# Fitting a helical minibinder to an aromatic surface of a polyketide cyclase

A protein surface rich in aromatic rings poses a problem of both shape and polarity. A partner must cover bulky, water-avoiding side chains while accommodating the hydrogen-bonding groups among them. This site on a polyketide cyclase from Saccharibacillus combines helical tryptophans and phenylalanines with a neighbouring strand and several positively charged residues. A 70-residue minibinder meets it with two helices.

Target sequence: MNGYRFVSDWMLETSAEALWRLIEEPEQADWWRGCCIRKIKSGPSGDGIGDEYLTVIRSRMLYKLAFTARIVEKRSPNLIELRADGHLEGSGRLEFEQVGDCTRVRYTWEVRTKKRWMNLWAPFFRPAFVWNHNRVMADCIEGLTRRLGVRLVQPGMAE

Starting binder sequence: SAMEYIKILSSAIWKLGELADKGKVDEKVVKEQVKNVEKILKKIRAGEDASKDLKEAIARIQKIVDEANQ

Folding the sequences together gives this model.
Amino acid sequence: MNGYRFVSDWMLETSAEALWRLIEEPEQADWWRGCCIRKIKSGPSGDGIGDEYLTVIRSRMLYKLAFTARIVEKRSPNLIELRADGHLEGSGRLEFEQVGDCTRVRYTWEVRTKKRWMNLWAPFFRPAFVWNHNRVMADCIEGLTRRLGVRLVQPGMAE
Amino acid sequence: SAMEYIKILSSAIWKLGELADKGKVDEKVVKEQVKNVEKILKKIRAGEDASKDLKEAIARIQKIVDEANQ
């Protein structure tokens, strides 16, 4: 009922490998304002697949979203896919494509709110959730560019 | 400002929802607050000043939350 599909698309003046090194250690994501990520389970094969991370997002609308992200595909340095369960249920796909001295970053986030009381408040929470997602992703790209010391060439951020 | 009241209201609604999930607040009470907030949102979309309505909604929801935590 309350499903959302978001696509963020950025171009950064850095290599896919540099981005990968930063994002493959997500528990130390102090560069991503309002987002805390903690590993809670390791997958069986040691390749990152099956790893689970608790993700807590402090909404700029003063509420918290929490979900577990389970890694279902990981192909360095180009692709991470995850499944989410918790306050949000769905999937994410993070893609890096090296283009010359830049990397195109595309993140597809397809989720729905799971709690029944959130669905009762949909007239309020749907626009708030969209607004908050856009702010969280803007904070993400701002944090990434600052941490890596690189330029954003083709910003997909929303205000 | 109205935006600050909307943020505070968002937090109050979240707390009320979590308490309802725990069975500490009757769902009928939650639905009543949903209808009230929808009326306030309609006022805002119509360009009306809803600052007083937002303050009152926050206070009402916060009182329910406080009583449920006793």

All structures and binding effects described here are computed predictions, not experimental measurements. Each mutant is made from, and compared with, the baseline, meaning the best design up to that point.

## Q33D

Consider Q33D, which greatly improves predicted binding. In binder helix 2, both glutamine and the shorter, charged aspartate rest against target W121. Elsewhere, binder W14, E18 and E27 gain contacts with target F129, W117 and L120, respectively, while binder D21 loses its hydrogen bond to target W117. The benefit may therefore come from a resettling of the wider interface. D33 enters the baseline.

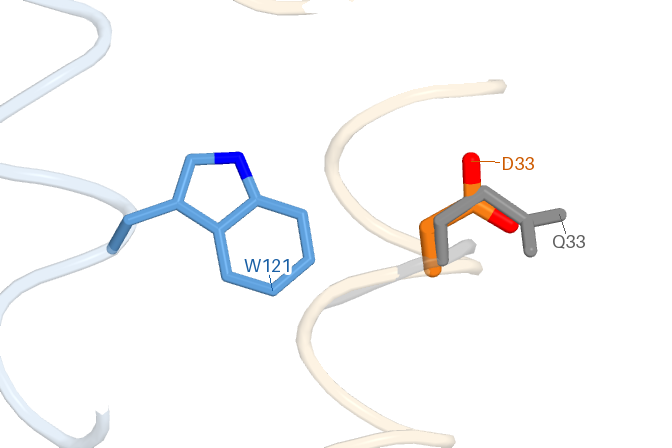
Q33D beside target W121, with the old side chain in gray, the new one in orange and the target in blue. Here and below, any dashes link polar atoms that lie close in one sampled model; the text follows the consensus of the predictions, so the two can differ.

## W14M

The W14M mutant's predicted affinity sinks far below the baseline. W14, in binder helix 1, spans target Y63 and L65 on the strand, H87 in a loop, and helical W117, M118, F125 and F129. With methionine, no reliable complex emerges. A flexible hydrophobic chain apparently cannot stand in for the broad, rigid indole ring, and W14 stays.

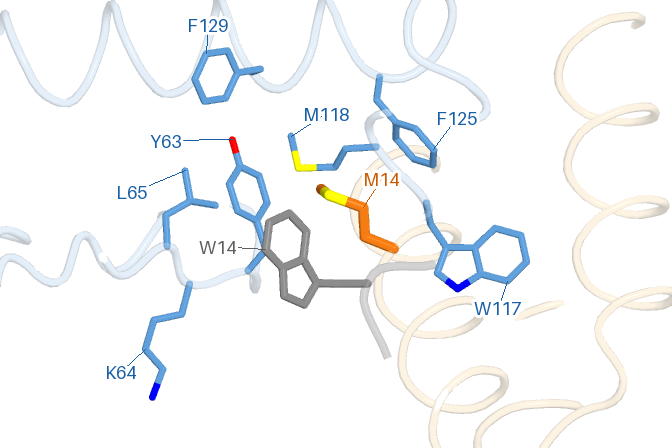
W14M among target Y63, K64, L65, W117, M118, F125 and F129.

## L41K

Should L41K be made, recognition of the target is expected to improve. Leucine in binder helix 2 lies against target F124, whereas lysine donates a hydrogen bond to the backbone of target P123. Binder W14 also gains a hydrogen bond to the target K64 backbone, although binder E38 leaves target P123. Either new bond could contribute, and K41 is carried forward.

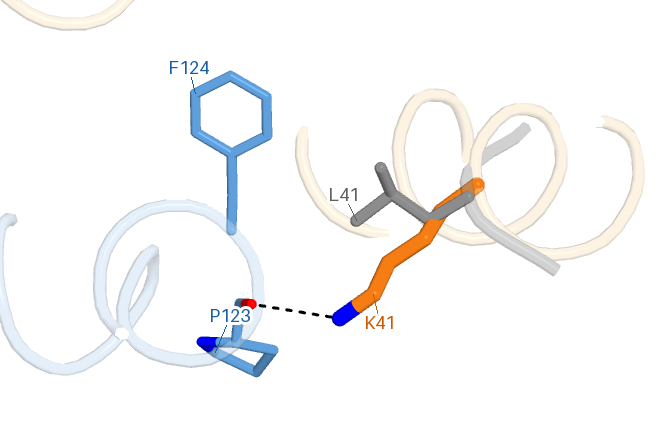
L41K beside target P123 and F124.

## I13V and V30A

Consider I13V with V30A, a pair that sharply worsens modelled binding. I13 in binder helix 1 contacts target W121, F124 and F125, while V30 in helix 2 meets the same W121. Both replacements trim nonpolar side chains, and the mutant cannot be placed with confidence. Poorer coverage of the rings is plausible, but neither replacement can be blamed alone. Neither is kept.

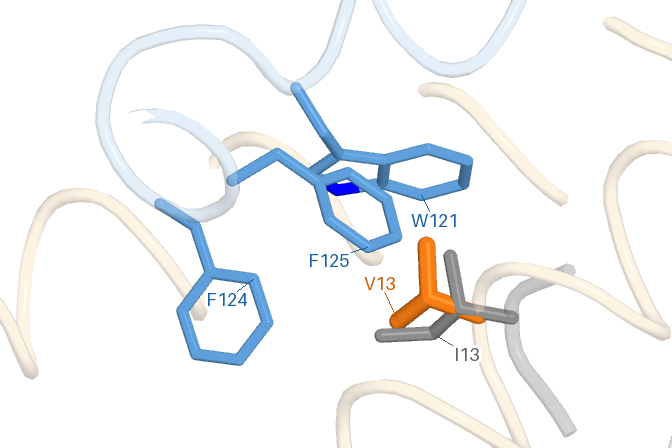
I13V beside target W121, F124 and F125.

## W14F

The W14F mutant's computed affinity falls below the baseline. Phenylalanine retains target Y63, L65, H87, W117 and M118, but loses K64, F125 and F129. It also lacks the indole NH for bonding to the target K64 backbone. Binder S10 loses its hydrogen bond to target M61, and new polar links from binder E18 to target K115 and W117 apparently do not compensate. The smaller ring seems only a partial substitute, so W14 remains.

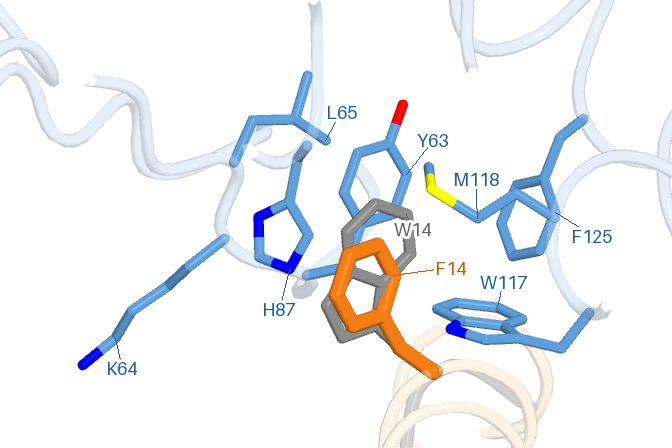
W14F among target Y63, K64, L65, H87, W117, M118 and F125.

## D33V

Should D33V be made, predicted recognition deteriorates severely. Binder D33 lies against target W121, yet hydrophobic valine yields no dependable bound structure. Since glutamine and aspartate both support a complex, the position may prefer polarity or suffer from valine's branching near the helix backbone. D33 is retained.

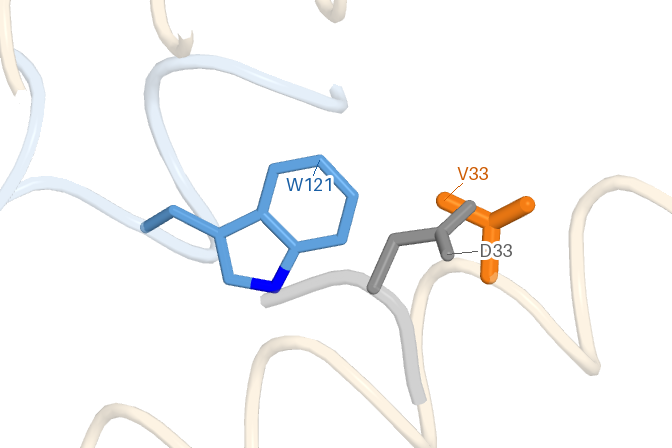
D33V beside target W121.

## I13D

Consider I13D, which greatly weakens predicted binding. Binder I13 sits among target W121, F124 and F125, and the mutant has no trustworthy placement. Burying a carboxylate here probably strips it of water without supplying a charged partner. The baseline keeps isoleucine.

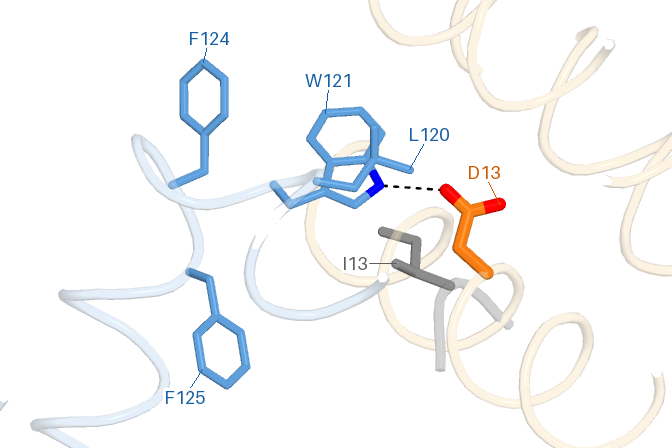
I13D among target L120, W121, F124 and F125.

## S10A and W14F

With S10A and W14F together, modelled affinity drops far below the baseline. S10 in binder helix 1 touches target M61 and F124 and hydrogen-bonds to the M61 backbone. The pair removes both this hydroxyl and the binder indole that bonds to target K64, leaving the bound arrangement uncertain. W14F alone is less damaging, which suggests that serine matters, at least once tryptophan is gone. Both replacements are discarded.

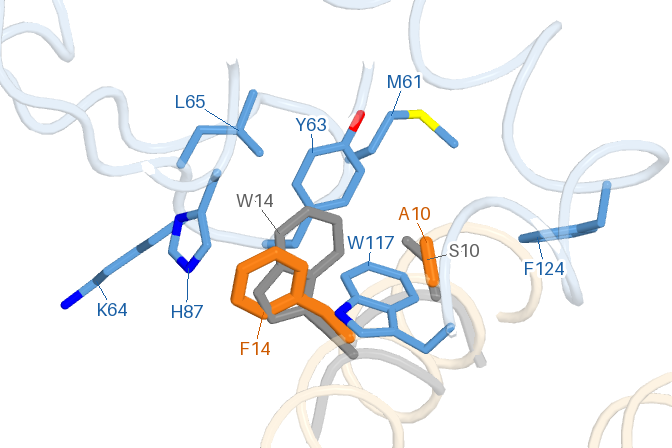
S10A and W14F with target M61, Y63, K64, L65, H87, W117 and F124.

## I6L and V30Q

Should I6L and V30Q be made together, recognition is predicted to improve. At position 6 of binder helix 1, either side chain only grazes target M61 and F124. At binder position 30, glutamine trades valine's nonpolar contact with target W121 for a hydrogen bond and lies against target L120. These contacts point toward Q30, although no mutant isolates its contribution. Both replacements join the baseline.

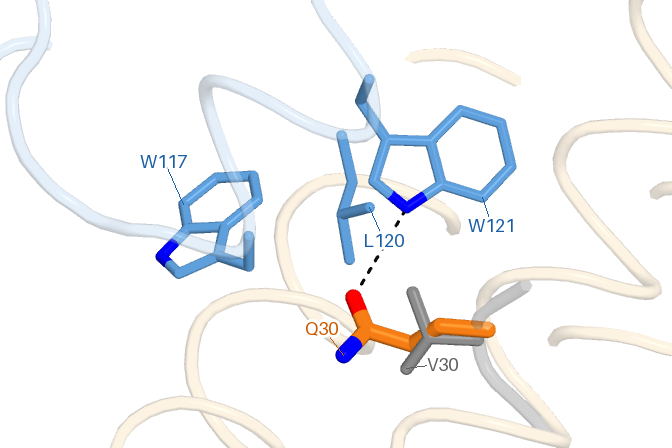
V30Q beside target W117, L120 and W121.

## S11N and K41L

Consider S11N with K41L, which worsens computed binding. In binder helix 1, asparagine touches target Y63 instead of hydrogen-bonding to the L62 backbone as serine does. Leucine likewise exchanges the bond to target P123 for contact with F124. Other contacts shift, including the loss of binder W14 against target F129. K41L reverses an earlier gain and plausibly contributes, while the share of S11N is unresolved. The baseline stands.

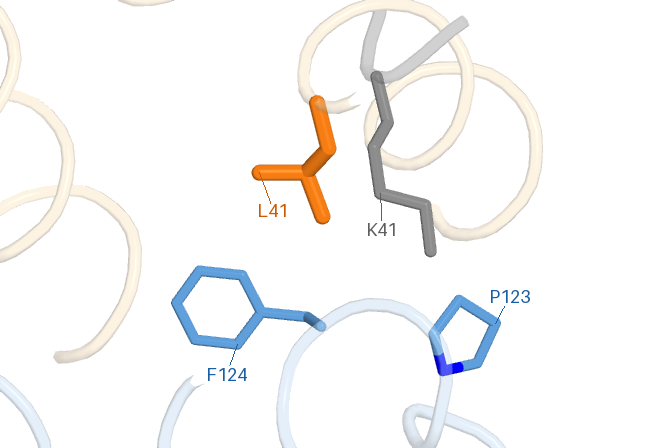
K41L beside target P123 and F124.

## Q30Y

The Q30Y mutant's expected affinity lies far below the baseline. Binder Q30 fits against target L120 and hydrogen-bonds to W121, whereas tyrosine gives no convincing complex. Its rigid ring may be too large for a space that accepts valine or glutamine. Q30 stays.

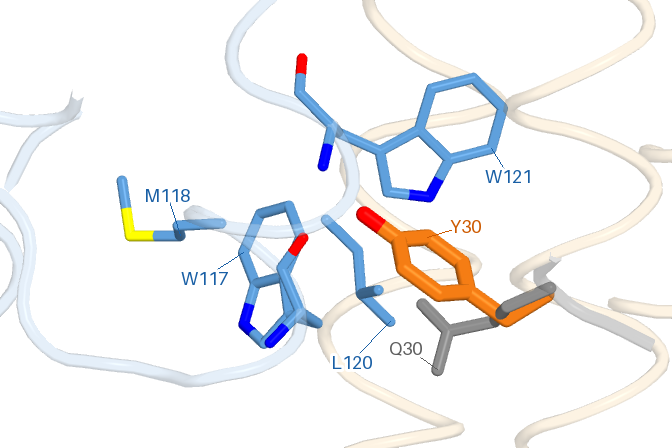
Q30Y, overlaid on the earlier design's pose, with target W117, M118, L120 and W121.

## K41I

Should K41I be made, modelled recognition continues essentially unaltered. Isoleucine gives up the hydrogen bond to target P123 and leans on target F124. That bond is thus apparently dispensable, and the contacts do not explain why isoleucine matches lysine when leucine does not. K41 remains.

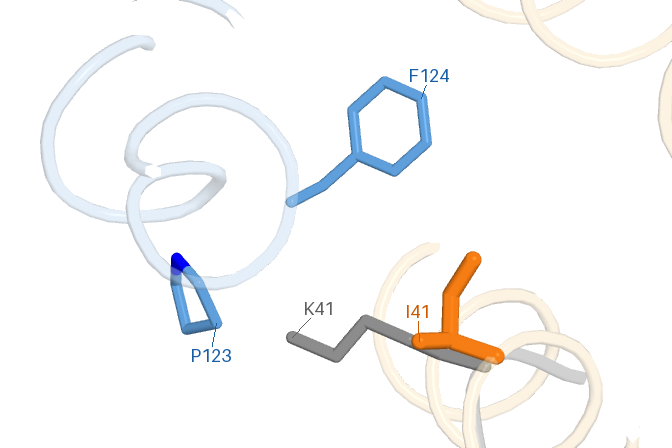
K41I beside target P123 and F124.

## L16M

Consider L16M, which leaves predicted binding about the same. Leucine in binder helix 1 scarcely reaches target W121. The longer methionine makes fuller contact, but binder Q30 loses its hydrogen bond to that ring. The effects may cancel, and the replacement is not adopted.

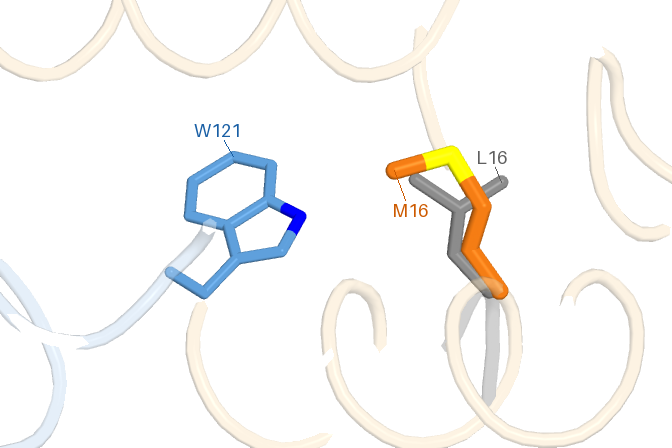
L16M beside target W121.

## L9I and V37M

With L9I and V37M, computed affinity sinks far below the baseline. L9 in binder helix 1 contacts target F124, and V37 in helix 2 contacts target W121 and F124. No reliable arrangement is found for the mutant. Altered branching or added length could crowd these rings, but the two effects cannot be separated. Neither replacement is kept.

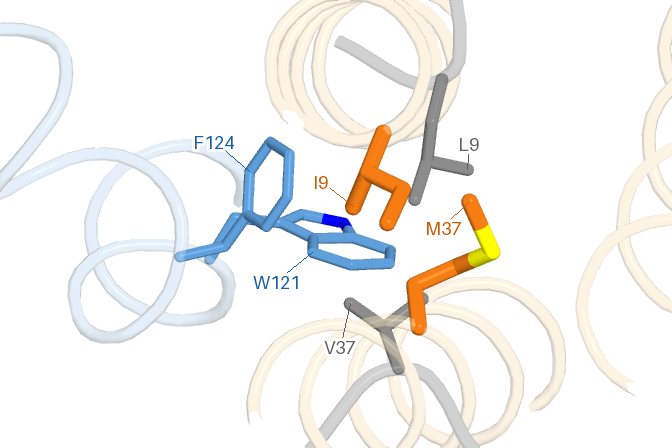
L9I and V37M, overlaid on the earlier design's pose, with target W121 and F124.

## L9W

Should L9W be made, recognition is expected to stay roughly level. Tryptophan preserves leucine's contact with target F124. Binder D21 gains a hydrogen bond to target W117, and binder V37 and I61 add packing, but binder S11 and E18 lose hydrogen bonds to target L62 and H87, respectively. The extra bulk seems to redistribute contacts without net benefit, so L9 stays.

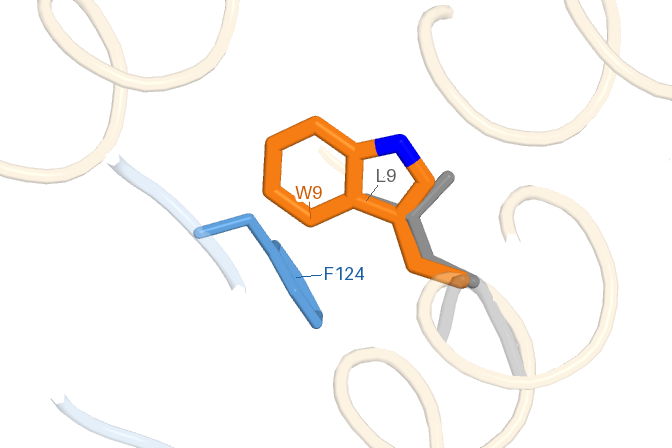
L9W beside target F124.

## V34M

Consider V34M, which makes little difference to modelled binding. In binder helix 2, both side chains cover target L120 and W121, suggesting room for either shape. Binder K31 no longer lies near the similarly charged target R116, but this brings no evident advantage. V34 is retained.

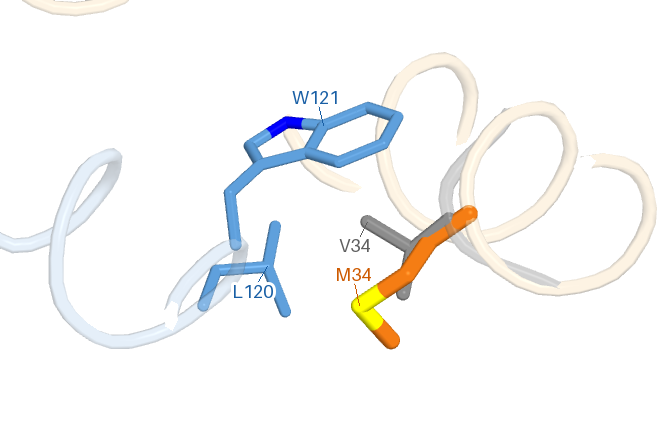
V34M beside target L120 and W121.

## The design with I6L, V30Q, Q33D and L41K

The best design overall carries these four replacements and is predicted to bind far better than the starting binder.

Final binder sequence: SAMEYLKILSSAIWKLGELADKGKVDEKVQKEDVKNVEKIKKKIRAGEDASKDLKEAIARIQKIVDEANQ

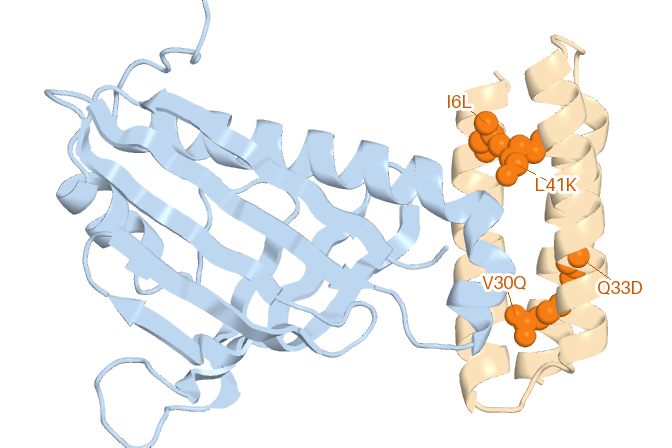
The final complex, with the target in pale blue, the binder in pale orange and side chains that differ from the start as orange spheres.

## What the target asks of a binder

On binder helix 1, the predictions favor tryptophan at position 14, bridging the target's strand and helical residues, and isoleucine at 13 against the aromatic cluster. Serines at 10 and 11 supply hydrogen bonds to the target backbone, although their support comes from paired replacements.

On binder helix 2, they favor aspartate at 33, glutamine at 30 (introduced alongside leucine at 6), and lysine or isoleucine at 41. Binder D21 and E27 form modelled salt bridges with target K115 and R116, but their importance is untested. Binder positions 9, 16 and 34 tolerate the larger or longer hydrophobic residues tried singly, without gain.

The predictions argue against a smaller side chain at binder position 14, negative charge at 13, tyrosine at 30 and valine at 33. They also disfavor trimming positions 13 and 30 together, or combining isoleucine at 9 with methionine at 37.